Mutations in a minibinder directed at a DUF3173 domain-containing protein

The binder covered a surface of helices and loops on its target, a DUF3173 domain-containing protein from Lactobacillales. This surface combined a hydrophobic patch with exposed backbone groups, a few charged helical residues and an aspartate-rich tail.

Target sequence: MQSSVVTKEELIRMGFRPNQAKTILHEARQIMVKNGKKYWANPRLQVAPRAIIEDVILGIPLDKGDNDDCN

Starting design, a helical minibinder of 86 residues: NEEVSEESLRVIRRIVRKFRRAIRRGDIRELERIQKRQAKENPKIGRVFRRFIRRAKKSKSKRELRILARIFNYEMNRIIRKMKQQ

A model of the two together, with the target as the first chain:
């Protein structure tokens, strides 16, 4: 079972550079804010929702080769 | 450019999927074939593809190619989202 949130360290482990990881997390939180979830506007947050990152920002699952573009 | 049709978006997504799979395989010949065709149809996308071909040629392992494919999909999804803005 994977965590419902993603950290900067996880994105770096997946190959993103630190500034890209920071941008991805920020973008994911901003999507939540635009959807009315004001909790995610908190500037102290260092995580972001996994579902938003995978479904909206990346378009594919974060880890493993076992995703929809792999058989 | 002008308005982007749903058919155009579907074609672009299919090409992105083919390119990503070729990155994962390290199939440089296929990458170059796709890039050459895309550079004619959309020079901006063609330049992105060329950059990723350069990076794929430098990759030394299957793991590096999988990382590269992930980064490629992130960058292309950003471009596609901008094309869809309404």
């Amino acid at each position: 079972m994977q965590s419902s949130v993603v950290t900067k360290e996880e994105l770096i482990r997946m190959g993103f550079r630190p500034n890209q990881a920071k941008t991805i997390l920020h973008e994911a939180r901003q999507i939540m804010v635009k959807n009315g979830k004001k909790y995610w506007a908190n500037p102290r947050l260092q995580v972001a929702p996994r579902a938003i990152i995978e479904d909206v920002i990346l378009g594919i699952p974060l880890d493993k080769g076992d995703n929809d573009d792999c058989n | 450019n002008e308005e982007v049709s749903e058919e155009s978006l579907r074609v672009i997504r299919r090409i992105v999927r083919k390119f990503r799979r070729a990155i994962r395989r390290g199939d440089i010949r296929e990458l170059e074939r796709i890039q050459k065709r895309q550079a004619k149809e959309n020079p901006k996308i063609g330049r992105v593809f060329r950059r990723f071909i350069r990076r794929a040629k430098k990759s030394k392992s299957k793991r590096e190619l999988r990382i590269l494919a992930r980064i490629f999909n992130y960058e292309m999804n950003r471009i596609i989202r901008k094309m869809k803005q309404q």

Nothing here was measured: the structures and all effects on binding were a prediction model's estimates, presumed to be reasonable. At each step, a script made mutations in the working design, the best found so far, and the variant was compared with it. All mutations were in the binder.

(1) I71→F, R78→Y and R81→L, all in helix 4, ranked lower than the starting design. Binder I71 had rested against target F16, both arginines had formed salt bridges with target E27, and R81 had also hydrogen-bonded to the backbone of target V56 and I57. The variant could not be placed reliably on the target. The lost charge pairing or the added bulk at position 71 may have contributed.

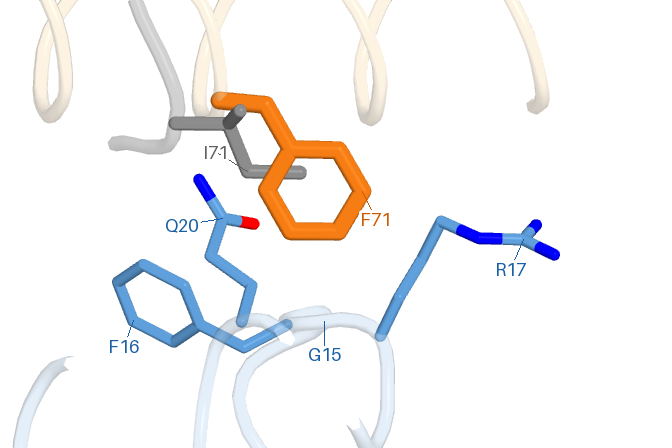
Binder I71→F near target G15, F16, R17 and Q20, with the old side chain in gray, the new one in orange and target residues in blue. Only one of the repeated predictions is pictured each time, with dashes for its possible hydrogen bonds; some don't hold up in repeat predictions, and the text doesn't count them.

(2) R17→M and R20→K in helix 1, with N77→D in helix 4, gave a predicted loss. Binder R17 had made no lasting contact, R20 had lain against target I60, and N77 had hydrogen-bonded to the backbone of target V56 and I57. No dependable binding mode emerged. Aspartate cannot donate hydrogen bonds to backbone carbonyls as asparagine can, which offered one possible explanation.

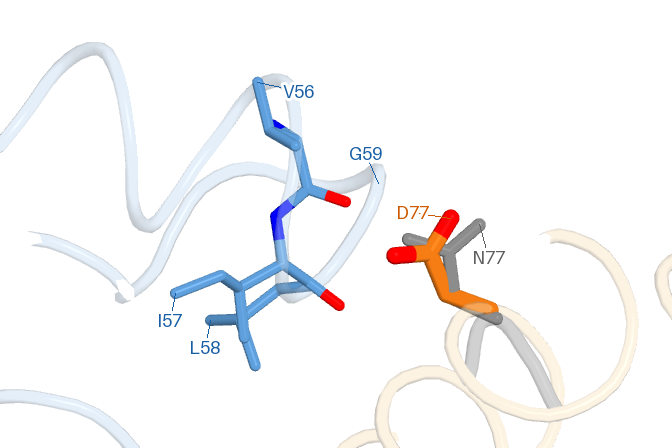
Binder N77→D, with the variant laid onto the earlier design's pose, beside target V56, I57, L58 and G59.

(3) The helix 4 mutations I71→V, N73→Y and R78→N were together expected to hurt. The original residues had met target F16, the backbone of L58 and the charge of E27, respectively. The variant's position was uncertain, but a short, neutral asparagine could not have preserved the salt bridge from binder position 78.

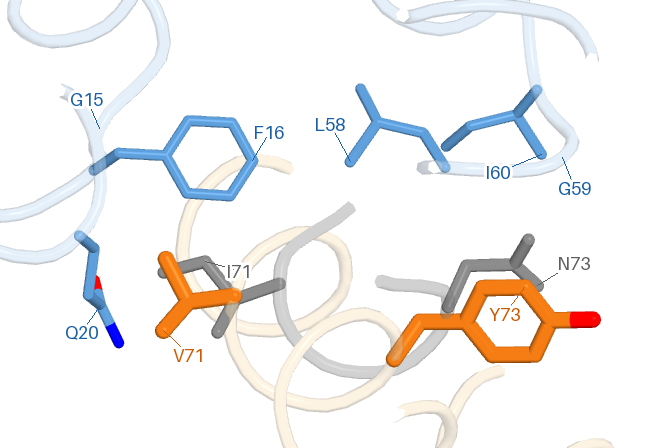
Binder I71→V and N73→Y with target G15, F16, Q20 and L58 to I60.

(4) With I67→V, R70→M and Y74→Q in helix 4, the design ranked worse. Binder I67 had touched target G15, R70 had hydrogen-bonded to the backbone of target M14 and L62, and Y74 had sat among target F16, I24, I57 and L58. The model found no convincing complex. Glutamine was plausibly a poor substitute for an aromatic ring in that hydrophobic patch, although its effect was not isolated.

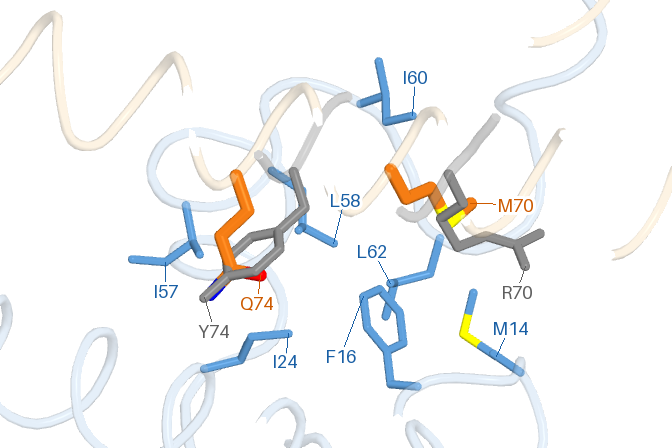
Binder R70→M and Y74→Q among target M14, F16, I24, I57, L58, I60 and L62.

(5) R21→L in helix 1, with R70→V and R81→E in helix 4, left the ranking about the same. Binder R21 had only grazed the target's tail, and neither L21 nor E81 held a contact, so the salt bridge from position 81 to target E27 disappeared. Binder V70 lay against target L58 and I60, without the arginine's hydrogen bonds. The binder shifted, losing the backbone bonds made by N77 while bringing I71 to target G15 and Y74 to target Q20. New packing may have offset the polar losses. The mutations were not kept.

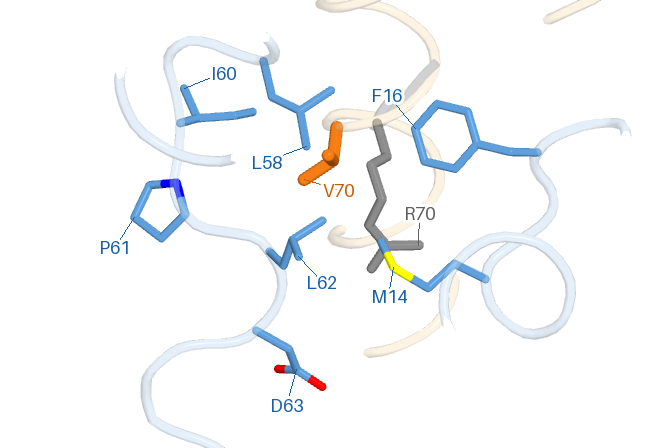
Binder R70→V with target M14, F16, L58 and I60 to D63.

(6) R51→D in helix 3, with N73→H and R78→Q in helix 4, was expected to make a weaker binder. Binder R51 had held no regular contact, whereas N73 had bonded to the backbone of target L58 and R78 had paired with target E27. Removing that charge pair may have mattered, but the variant had no trustworthy placement from which to judge.

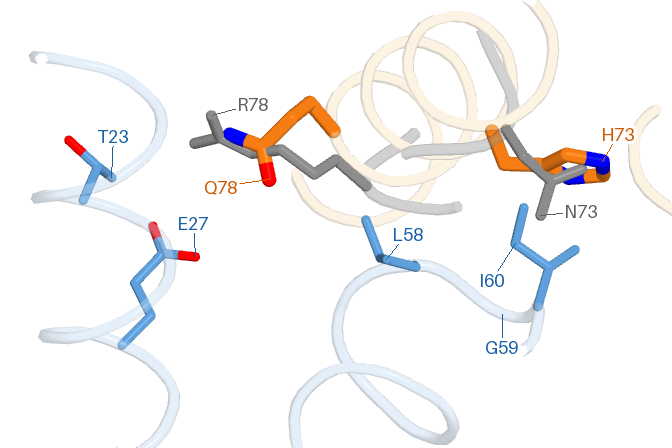
Binder N73→H and R78→Q near target T23, E27 and L58 to I60.

(7) R70→N alone ranked lower. The arginine had reached from helix 4 to the backbone of target M14 and L62 while lying along M14 and F16. With asparagine, the model did not settle on a complex. In this setting, the shorter side chain may have been unable to replace either the hydrogen bonds or the packing.

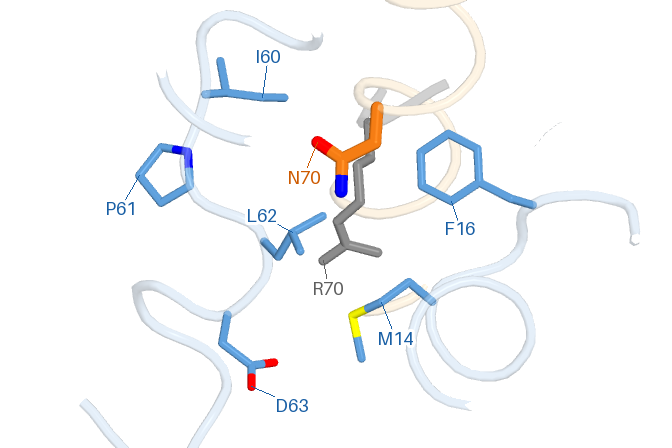
Binder R70→N beside target M14, F16 and I60 to D63.

(8) R21→K and R24→V in helix 1, with E75→R in helix 4, produced a predicted loss. Both original arginines had brushed the target's acidic tail, and binder E75 had lightly touched target Q20. The variant's docking was unresolved, and such faint earlier contacts did not readily explain the result.

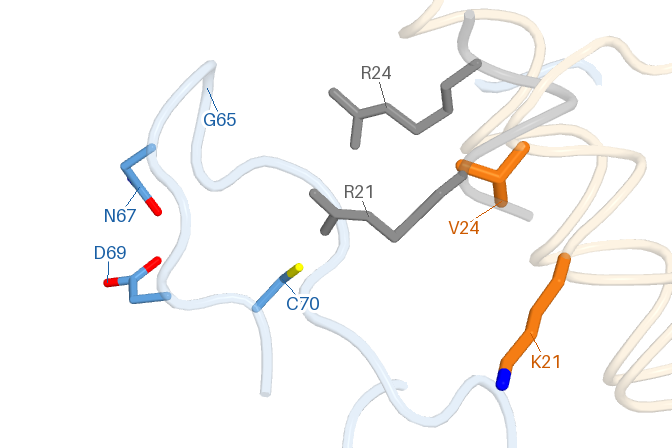
Binder R24→V and R21→K near target G65, N67, D69 and C70.

(9) On its own, R51→D in helix 3 was expected to hurt. The arginine had made no persistent contact with the target, yet the variant could not be positioned with confidence. The contacts gave no explanation, though the charge reversal might have affected the binder's fold or its attraction to an acidic surface. This mutation might also have sufficed for the loss in step 6.

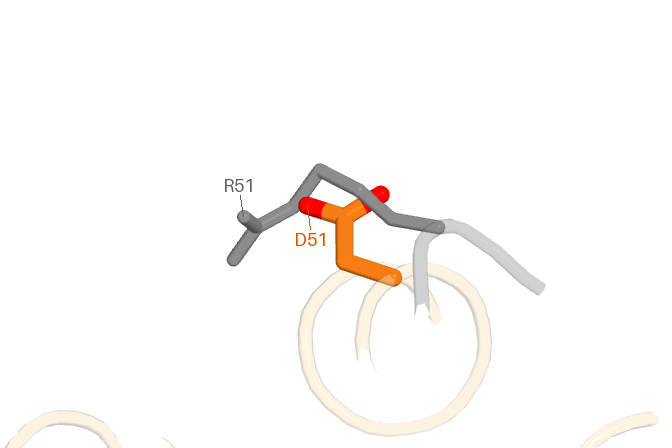
Binder R51→D, with no target residue close enough to be drawn.

(10) R50→E in helix 3, S59→A in a loop and N77→Q in helix 4 ranked better, and the variant became the working design. Binder positions 50 and 59 had no stable target contact before or after. Q77 exchanged the asparagine's backbone hydrogen bonds for broader packing along target I57, L58 and G59. The gain could not be assigned to any one mutation.

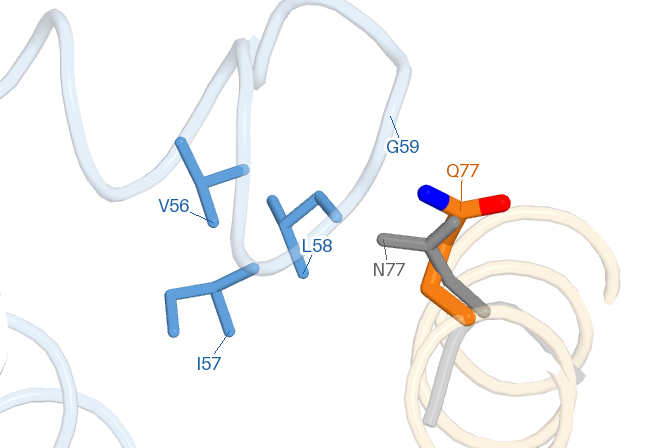
Binder N77→Q alongside target V56 to G59.

(11) R70→N, I71→P and the reversion Q77→N, all in helix 4, brought a large predicted gain and were carried forward. The binder shifted on the target. Its N70 hydrogen-bonded to the backbone of target M14 and D63, where arginine had bonded to M14 and L62. Binder P71 kept the contact with target F16 and added G15, and N77 recovered its bonds to target V56 and I57. Elsewhere, binder R63 reached target G65, while binder N73 and R81 lost backbone bonds to target L58 and V56, respectively. Because R70→N alone had ranked lower, its value appeared to depend on context. Proline often bends a helix and may have helped the shorter side chain reach the target.

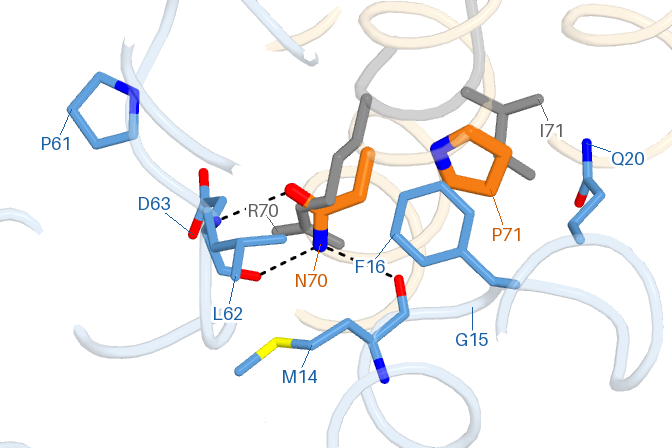
Binder R70→N and I71→P with target M14 to F16, Q20 and P61 to D63.

(12) I67→V, P71→I and N77→T in helix 4 ranked far worse. Binder I67 had contacted target M14 and K64, P71 had fitted against target G15 and F16, and N77 had bonded to the target backbone. No reliable arrangement remained. The variant paired N70 with I71, as in step 7, which was consistent with a role for proline, although the other mutations could also have contributed.

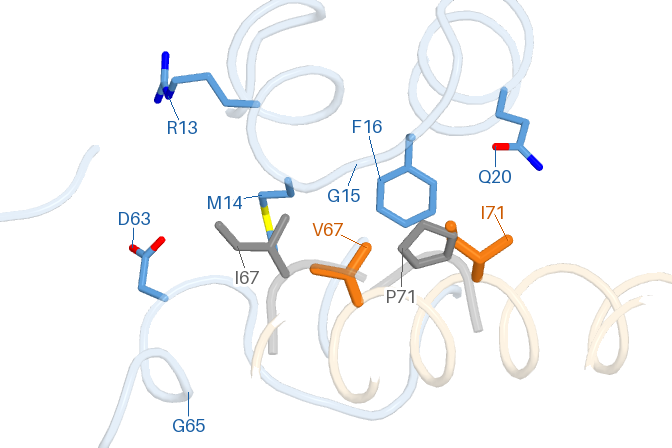
Binder I67→V and P71→I near target R13 to F16, Q20, D63 and G65.

(13) R24→F in helix 1, R55→L in helix 3 and R66→K in helix 4 were expected to make a much weaker binder. Binder F24 only skimmed target D63, and L55 lost the arginine's faint contact with target G15. Binder K66 stayed against target D63 and G65 but lacked the former salt bridge to D63, and binder N70 no longer lay against target M14. Lysine's shorter reach may have mattered despite its unchanged charge, but these modest changes did not fully explain so large a loss.

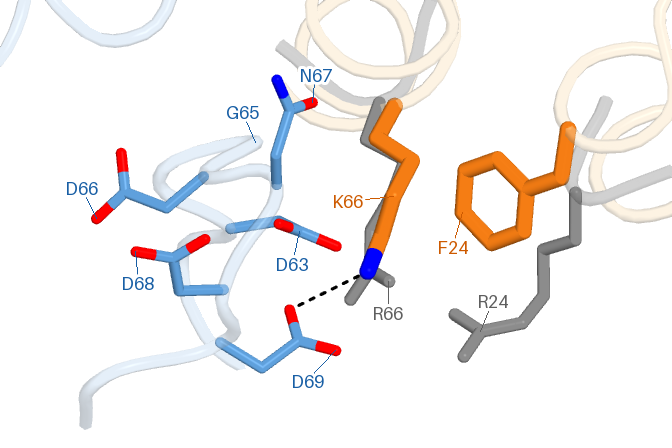
Binder R66→K and R24→F beside target D63 and G65 to D69.

(14) P71→Y alone caused a large predicted loss. The helix 4 proline had nestled against target G15 and F16, and with tyrosine the binding mode became indeterminate. Glycine allows a partner to approach closely, so the large ring may have obstructed that approach, or the helix may have lost a shape that depended on proline.

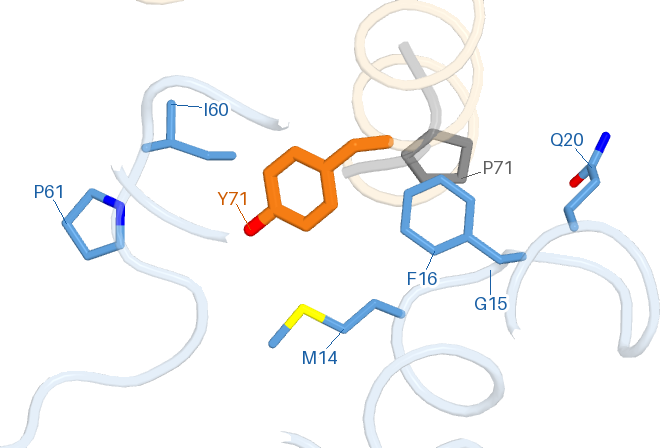
Binder P71→Y with target M14 to F16, Q20, I60 and P61.

(15) N73→Q in helix 4 ranked higher and was retained. Both amides lay against target I60, and the differences appeared elsewhere. Binder R24 gained a salt bridge with target D63, binder R63 bonded to the backbone of target R13, and binder R66 reached target D68. Meanwhile, binder N70 lost packing with target M14, and binder N77 lost its bond to target V56 and its packing with I57. The longer side chain may have helped indirectly, by adjusting the fit.

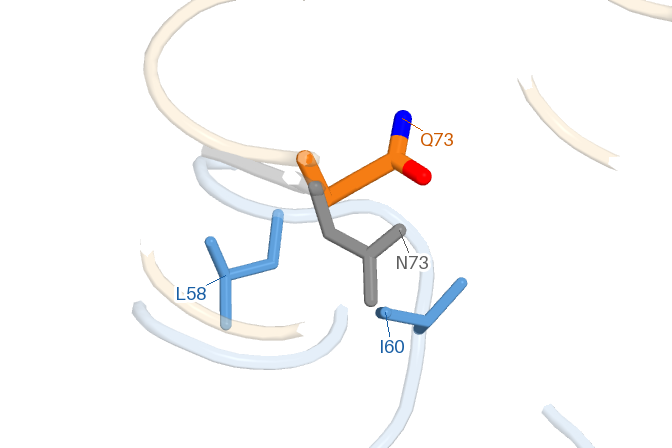
Binder N73→Q next to target L58 and I60.

(16) R20→E in helix 1 ranked far lower. The arginine had rested on target I60, which glutamate scarcely reached. The likely costs were the loss of packing by arginine's long side chain and the arrival of a negative charge near the target's acidic tail.

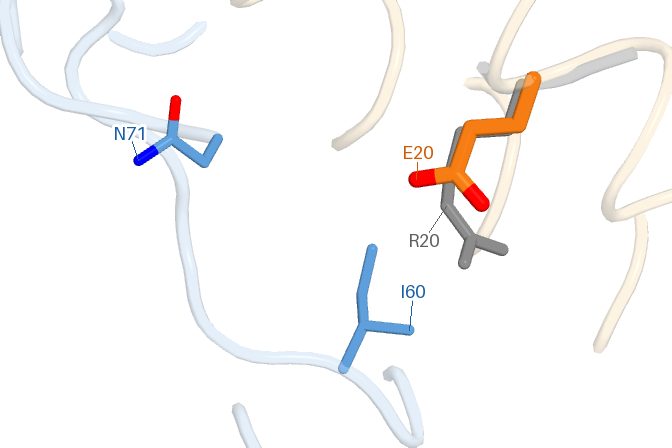
Binder R20→E near target I60 and N71.

The best design came from step 15. It carried R50→E, S59→A, R70→N, I71→P and N73→Q, ranked far better than the start and had a confidently predicted interface.

Final sequence: NEEVSEESLRVIRRIVRKFRRAIRRGDIRELERIQKRQAKENPKIGRVFERFIRRAKKAKSKRELRILANPFQYEMNRIIRKMKQQ

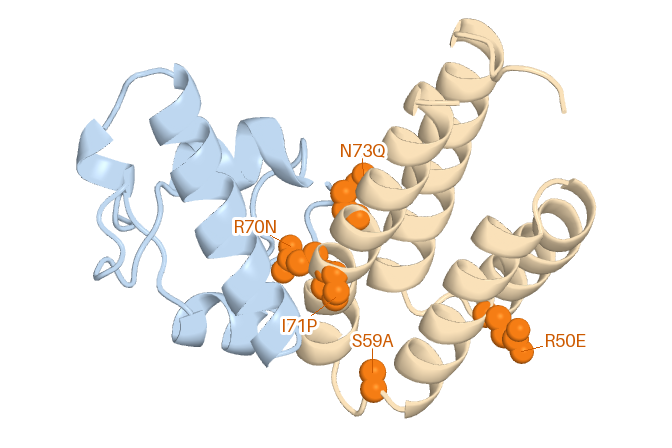
The whole final complex, with the target in pale blue, the binder in pale orange and side chains that differ from the start as orange spheres.

The predictions favored an interface carried mainly by binder helix 4. Its aromatic Y74 covered target F16, I24, I57 and L58, while I67 and the compact P71 lay along target M14 to F16. Amides suited the surroundings: binder N70, when accompanied by P71, bonded to the target backbone, as did N77, and glutamine was preferred to asparagine at position 73, against target I60. Complementary charges lined the edge, pairing binder R24, R66 and R78 with target D63, D68 and E27, respectively, and binder E75 with target R17, although none of these pairs was tested alone. Binder R20 supplied a long, positive side chain over target I60. Single mutations argued most directly against acidic residues at binder positions 20 and 51, a bulky tyrosine in place of P71, and asparagine at position 70 while isoleucine remained at 71.